The binder covered a largely hydrophobic surface of a bacterial molybdenum hydroxylase, where a helix lies against a set of strands and charged side chains line the rim. All structures and outcomes here were computed rather than measured, so every statement about binding is a prediction from a modeled interface.

Target sequence: MGRLVIVRGGGDLASGIIHRLFRAGYDIIVTETEFPTVIRRTVAYAAAVYAGSVTVEELQADYCPMNEALQKIRDGIIPVIADSGGESIRLYKPAAVVDAILAKKNLGTTLNAASAVIGVGPGFTAGRDVHAVIESMRGHDLGRVYL

Starting minibinder, 94 residues: MPLPDTFILILPPFGGDDDDDDDPPPLAVFKIDGDMSPEEKKDKLEEELEDLRRRFRFNGDSELYLEIAKLLFREVMEYVEEEEEEERRRRRRR

Predicted starting complex, target first:
Amino acid sequence: MGRLVIVRGGGDLASGIIHRLFRAGYDIIVTETEFPTVIRRTVAYAAAVYAGSVTVEELQADYCPMNEALQKIRDGIIPVIADSGGESIRLYKPAAVVDAILAKKNLGTTLNAASAVIGVGPGFTAGRDVHAVIESMRGHDLGRVYL
Amino acid sequence: MPLPDTFILILPPFGGDDDDDDDPPPLAVFKIDGDMSPEEKKDKLEEELEDLRRRFRFNGDSELYLEIAKLLFREVMEYVEEEEEEERRRRRRR
């Protein structure tokens, strides 16, 4: 069991998650589409898709081919790869997958992706498509609480 | 400004100790008071995870899952607080 975490998505919230996991000692691969749509460049590792390389809070992330991801990790650099379909999950068999795409619906993450599969935000059903959902609710009627 | 009241953490099935395969595994649902400070929410989460750990006899993979969930919960809480503070700043400028 490696300590590799694949984080799906590199937007604003996802980048905070990536940074925190990196500081906790995890190896990270970030997956994105080829055309991420909304990015605050100073806080988002997904900006590497357009810029080739970005540094956010002293951590460098490089857009790179999937087969270069492990070398980037060895160099202390967070690889950002184009992988909408989860090919990197099948290839690298991470210890955990964190889905932080924040699309308000599940874009293909499943329980089989890793021993620990965690969805962030709305659009997941814990116990069915991910192992855990982390979501904040506003008001009294958000539909993520059940037994 | 309403604060988040609920975070849901649902654990993978542990296998082996449950004789009834017909039912889905129980969901672990945490309810966290939105009025708590970020530090209080963190402490409450740790208490709930420890109680859950005792109940379900976590192994090595389950401990990794809990560690990651705790880190993600902290980040989500900080992100929500930052968004709420930015909204309050915009309202004060009117």
């Amino acid at each position: 069991m490696g300590r590799l975490v694949i984080v799906r998505g590199g937007g604003d919230l996802a980048s905070g998650i990536i940074h925190r996991l990196f500081r906790a000692g995890y190896d990270i691969i970030v997956t994105e589409t080829e055309f991420p749509t909304v990015i605050r460049r100073t806080v988002a590792y997904a900006a590497a898709v357009y810029a080739g390389s970005v540094t956010v809070e002293e951590l460098q992330a490089d857009y790179c081919p999937m087969n270069e991801a492990l070398q980037k990790i060895r160099d202390g650099i967070i690889p950002v790869i184009a992988d909408s379909g989860g090919e990197s999950i099948r290839l690298y068999k991470p210890a955990a997958v964190v889905d932080a795409i924040l699309a308000k619906k599940n874009l293909g993450t499943t329980l089989n992706a890793a021993s620990a599969v965690i969805g962030v935000g709305p659009g997941f059903t814990a116990g069915r498509d991910v192992h855990a959902v982390i979501e904040s609710m506003r008001g009294h009627d958000l539909g993520r609480v059940y037994l | 400004m309403p604060l988040p009241d609920t975070f849901i953490l649902i654990l993978p099935p542990f296998g082996g100790d449950d004789d009834d395969d017909d039912d889905p595994p129980p969901l672990a649902v945490f309810k966290i008071d939105g009025d708590m400070s970020p530090e209080e929410k963190k402490d409450k989460l740790e208490e709930e995870l420890e109680d859950l750990r005792r109940r379900f006899r976590f192994n090595g993979d389950s401990e990794l899952y809990l560690e990651i969930a705790k880190l993600l919960f902290r980040e989500v809480m900080e992100y929500v607080e930052e968004e709420e503070e930015e909204e309050r700043r915009r309202r004060r400028r009117r």

At the outset, the binder met this surface mainly through its second helix. Each round made one or two swaps in the reference, meaning the best design up to that point.

Round 1 tried V29K/E75D. Binder Val29, on the second strand, had no lasting target contact, while Glu75, on the second helix, lay against target Gly16 and Ile17 and formed a salt bridge with Arg20. The pair ranked worse and was dropped. No reliable pose emerged; aspartate may have been too short to replace the glutamate, though the lysine could also have contributed.

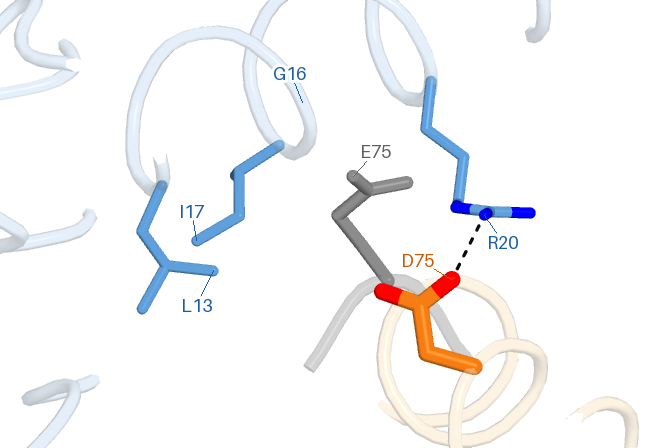
E75D beside target Leu13, Gly16, Ile17 and Arg20, with the old side chain gray, the new one orange and target residues blue. Each close-up shows one of several predicted models, with close polar atoms joined by dashes; the text goes by what most predictions agree on, which may be fewer bonds.

Round 2, T6W/E75D, shortened the same glutamate and replaced binder Thr6, a first-strand residue that grazed target Glu135, Ser136 and Met137. This was predicted to weaken binding, and the binder's placement was again uncertain. Suspicion fell on the shared E75D, although it was never tested alone.

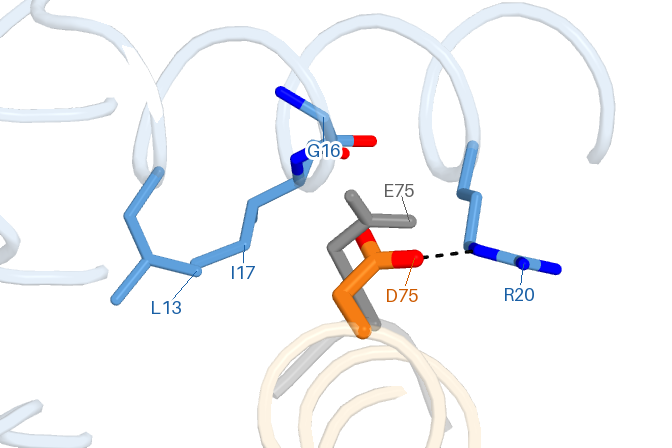
E75D in round 2, with target Leu13, Gly16, Ile17 and Arg20.

In round 3, F7L/A69E changed two lightly engaged binder residues: Phe7 brushed target Glu135 and Ser136, and Ala69 brushed target Ile118 and Ile134. The combination was predicted to be deleterious and gave no trustworthy pose. A carboxylate beside isoleucines would plausibly be costly, but its effect could not be separated from the loss of the ring.

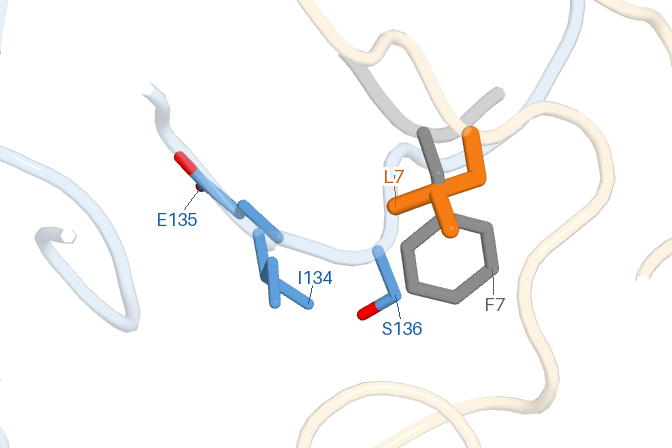
F7L near target Ile134, Glu135 and Ser136.

Round 4 made D61N on the second helix, where binder Asp61 rested on target Ser115. The swap was predicted to be neutral and was not kept. Asparagine held the same contact, suggesting that the charge mattered little there.

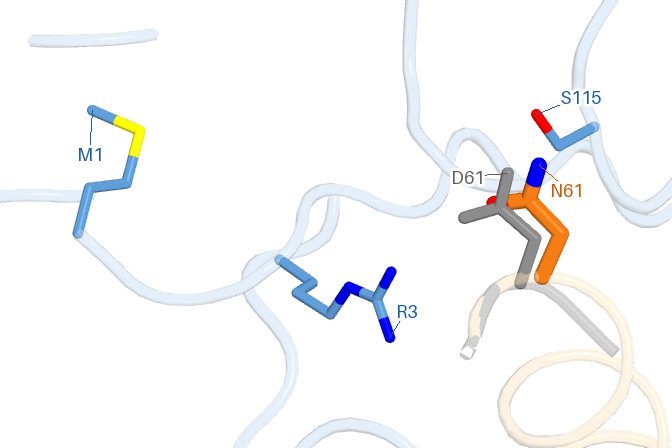
D61N with target Met1, Arg3 and Ser115.

Round 5, E78D, shortened binder Glu78, another salt-bridge partner of target Arg20. The ranking was essentially unchanged, and the reference stood. Aspartate still reached the arginine, so this position apparently had some slack in length.

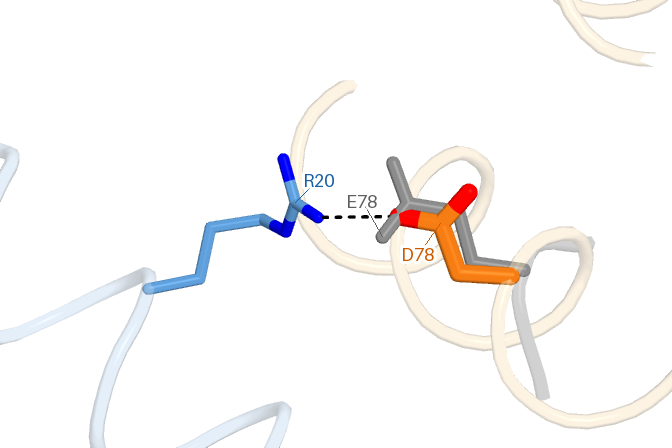
E78D facing target Arg20.

Round 6 introduced L71Y where binder Leu71 sat against Arg20, Leu21 and Ala24 of the target helix. It was predicted to diminish binding. The variant could not be placed with confidence, but a rigid, bulky phenol probably fitted poorly between the two helices.

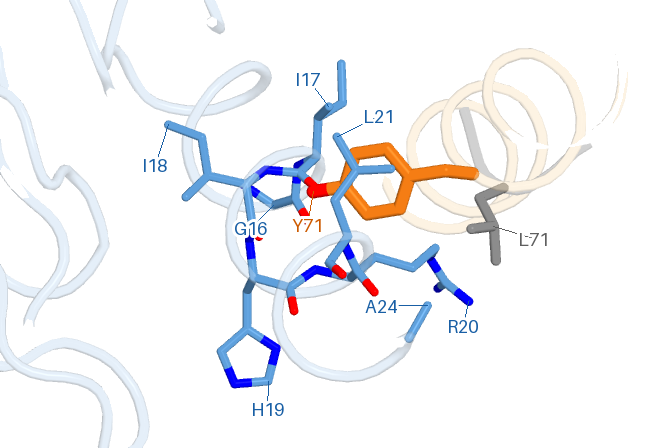
L71Y laid onto the earlier design's pose, along target residues Gly16 through Leu21 and Ala24.

Round 7 combined P12Y/L72Y. Binder Pro12, in a loop, only skimmed target His131, whereas Leu72 nestled among target Ile17, Leu21, Val98, Ile118 and Ile134. The design ranked far worse, with no dependable pose. That aliphatic pocket seemed an unlikely home for a larger side chain bearing a hydroxyl, though this round alone could not assign blame.

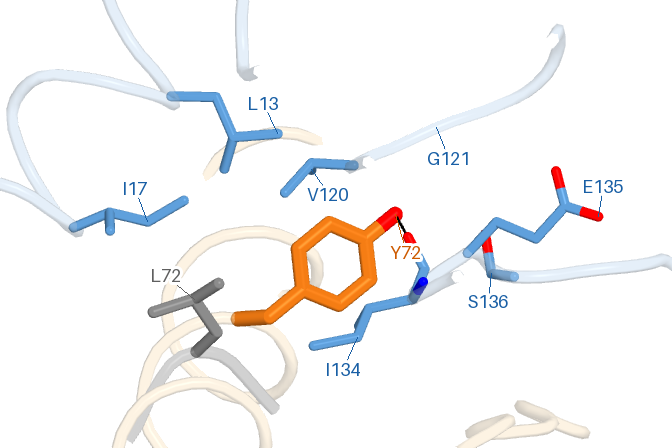
L72Y among target Leu13, Ile17, Val120, Gly121, Ile134, Glu135 and Ser136.

Round 8 took P12Y by itself, replacing the proline next to target His131. It was predicted to strengthen binding greatly and became the reference. Binder Tyr12 lay against target Ala126, Gly127 and His131 and made a main-chain hydrogen bond with His131. Proline lacks an amide hydrogen and restricts the backbone, so the swap probably helped both hydrogen bonding and packing.

Farther along, binder Leu3 met target Gly139, Asp5 paired with target Arg138, and Thr6 bonded backbone to backbone with target Met137. Binder Asp61 left target Ser115, and Glu67 lost its hydrogen bond to target Tyr26. The result also pointed to L72Y as the liability in round 7.

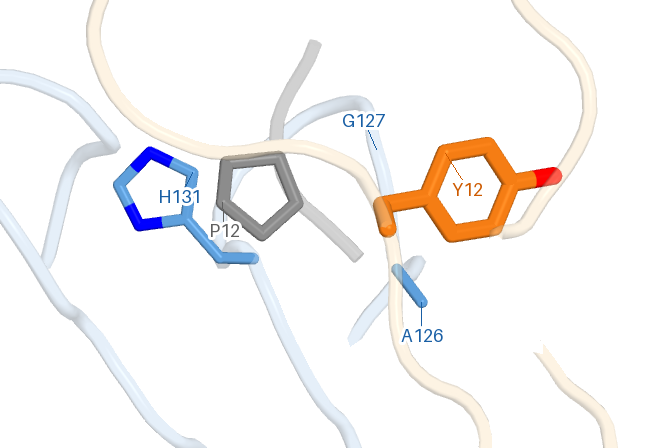
P12Y with target Ala126, Gly127 and His131.

Round 9 applied L9R/E75Q to this reference. Binder Leu9, on the first strand, covered target Ile134, and Glu75 still paired with target Arg20. Predicted binding weakened sharply. The pose shifted, with Arg9 forming a salt bridge to target Glu135 and Gln75 keeping its packing but offering Arg20 a hydrogen bond in place of an ion pair. The recently gained contacts of binder Leu3, Asp5 and Thr6 disappeared. Losing either the leucine's packing or the glutamate's charge could have been responsible.

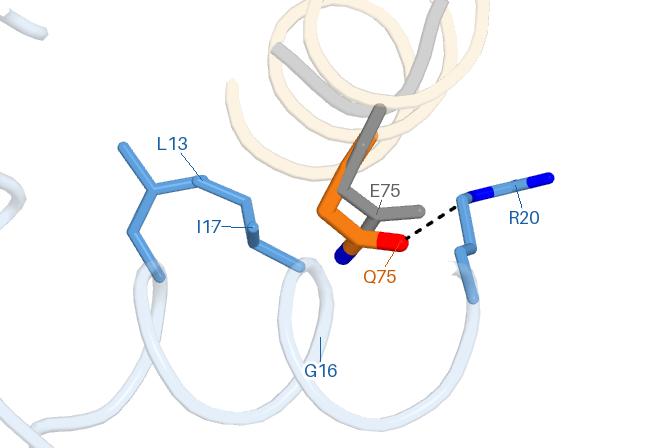
E75Q alongside target Leu13, Gly16, Ile17 and Arg20.

Round 10 tested Y12D/R74W, replacing the binder tyrosine on target Ala126, Gly127 and His131, and an arginine close to the like charge of target Arg20. The pair was predicted to be strongly deleterious. Trp74 leaned on Arg20, but Asp12 made no stable contact, and binder Phe14 came away from target His131. The loop's release likely outweighed any relief of repulsion, hinting that position 12 needed more than the absence of proline.

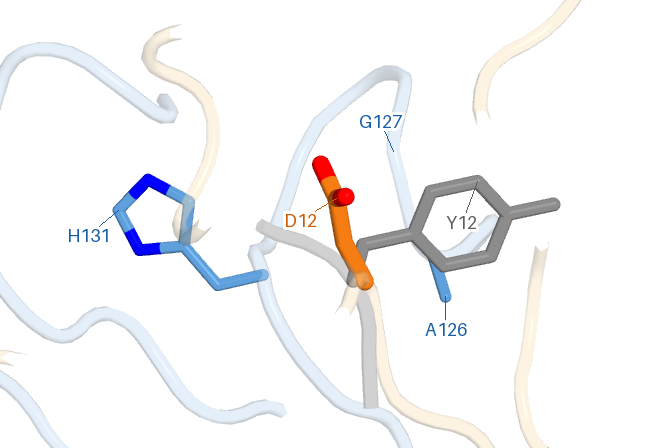
Y12D near target Ala126, Gly127 and His131.

In round 11, L9R/L71I altered two binder leucines, one on target Ile134 and the other on target Arg20 and Leu21. It ranked far worse than the reference. Ile71 preserved its predecessor's contacts, while Arg9 again traded Ile134 for target Glu135, and the same contacts near the binder's N-terminus vanished. This repetition made L9R the likelier cause, despite its new salt bridge.

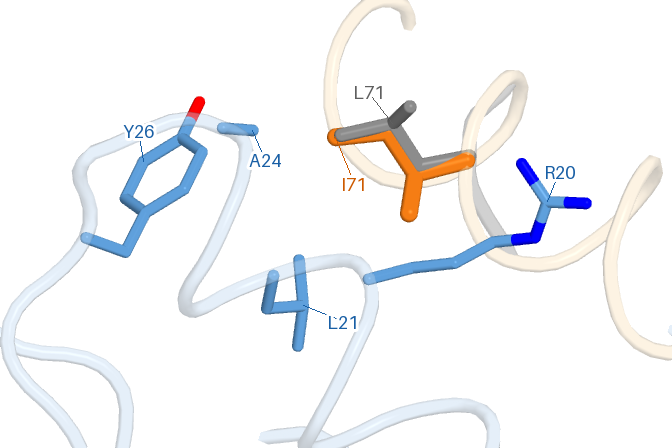
L71I with target Arg20, Leu21, Ala24 and Tyr26.

Round 12, D5I/D61E, changed two binder aspartates then in salt bridges, Asp5 with target Arg138 and Asp61 with target Arg3. The swaps were predicted to boost binding, and both were carried forward. Ile5 and Leu3 packed against Arg138, binder Pro4 gained a main-chain hydrogen bond with target Gly139, and Glu61 only grazed target Arg3 and Ser115. Arginine's aliphatic stem can support hydrophobic packing, which may explain the gain, but neither swap was isolated.

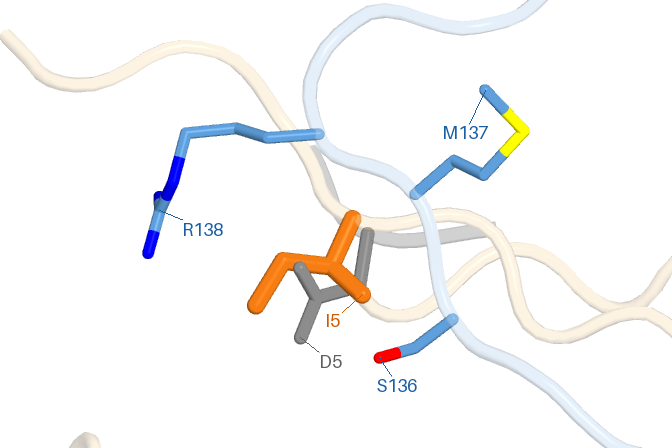
D5I beside target Ser136, Met137 and Arg138.

Round 13 made F7T in the first strand, where binder Phe7 rested on target Ser136. The swap was predicted to diminish binding. Threonine made only glancing contact with target Ile134, Glu135 and Ser136, and binder Ile8 moved from target Met137 to Leu142. Although binder Ile5 picked up contacts, the smaller side chain probably could not replace the ring's coverage, a reading also compatible with round 3.

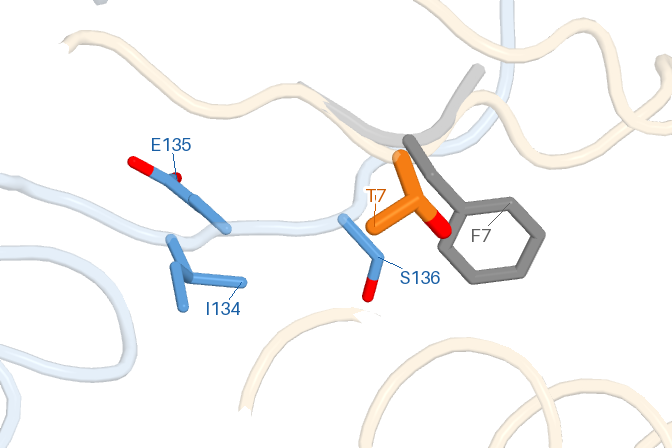
F7T with target Ile134, Glu135 and Ser136.

Round 14 tried D18G at binder Asp18, which lay in an acidic loop without a persistent target partner. It was predicted to be neutral, leaving the reference in place. Glycine found no partner either, as might be expected outside the interface.

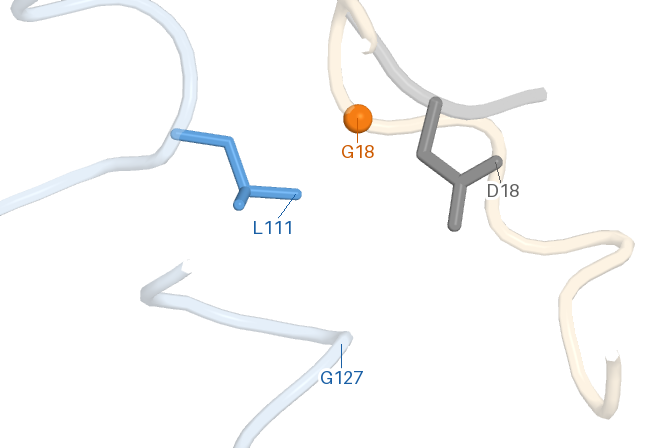
D18G with target Leu111 and Gly127.

Round 15 made L72Y alone, at the binder leucine enclosed by target Ile17, Leu21, Val98, Ile118 and Ile134. A large loss of binding was predicted. In a shifted pose, Tyr72 retained only Ile134 from that pocket and hydrogen-bonded to the backbone of target Glu135, while binder Leu3, Ile8 and Phe14 each lost contacts. The ring seemingly did not fit, displacing the binder at a cost the hydrogen bond could not repay.

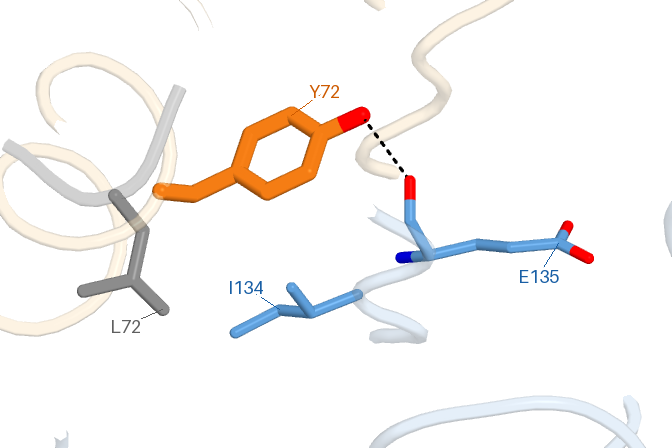
L72Y near target Ile134 and Glu135, with the old binder laid onto the new pose.

Round 16, D18V, put a branched hydrophobic residue in place of the binder's unengaged Asp18. The design ranked about level with the reference and was not adopted. Valine also stayed clear of the target, which probably explains the indifference; binder Leu64 lost touch with target Ala95 at no evident cost.

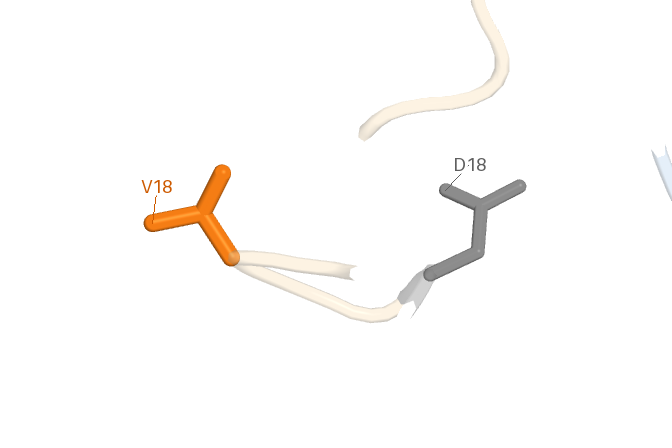
D18V with the old binder laid onto the new pose and no target residue close enough to draw.

The best design overall was the round 12 reference, carrying D5I/P12Y/D61E. It ranked far better than the start, and its interface was predicted with confidence.

Final sequence: MPLPITFILILYPFGGDDDDDDDPPPLAVFKIDGDMSPEEKKDKLEEELEDLRRRFRFNGESELYLEIAKLLFREVMEYVEEEEEEERRRRRRR

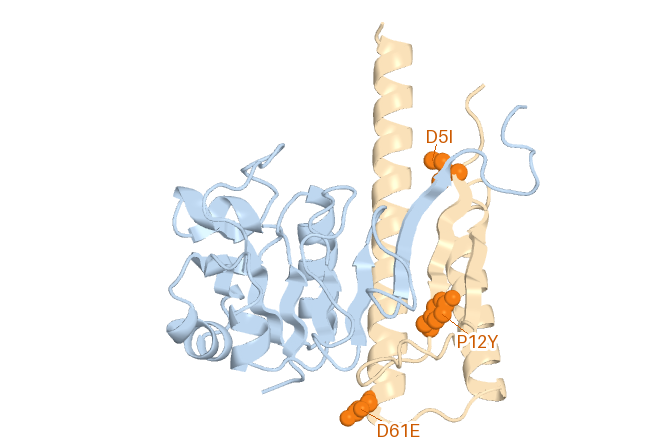
The final complex, with the target pale blue, the binder pale orange and side chains that differ from the start as orange spheres.

For this target, the predictions favored a binder helix with a closely fitting hydrophobic face: Leu72 in the aliphatic pocket and Leu71 against the target helix, with tyrosine disfavored at both. Binder Leu64, Tyr65, Ile68, Val76 and Tyr79 extended that face but were never varied. Acidic residues met target Arg20, with either length tolerated at binder position 78 and glutamate the safer choice at 75, though that evidence came only from paired swaps.

The predictions also favored a binder strand and loop hydrogen-bonded along the target backbone from His131 to Gly139. On the binder side, that meant tyrosine at 12, the clearest single gain, phenylalanine at 7, probably leucine at 9 and possibly isoleucine at 5. Position 18 was indifferent to the swaps tried, and 61 appeared tolerant. The changes to avoid, by these predictions, were crowding the leucine sites, shrinking Phe7 and, less certainly, placing charges at binder positions 9, 12 or 69, even where a new salt bridge could form.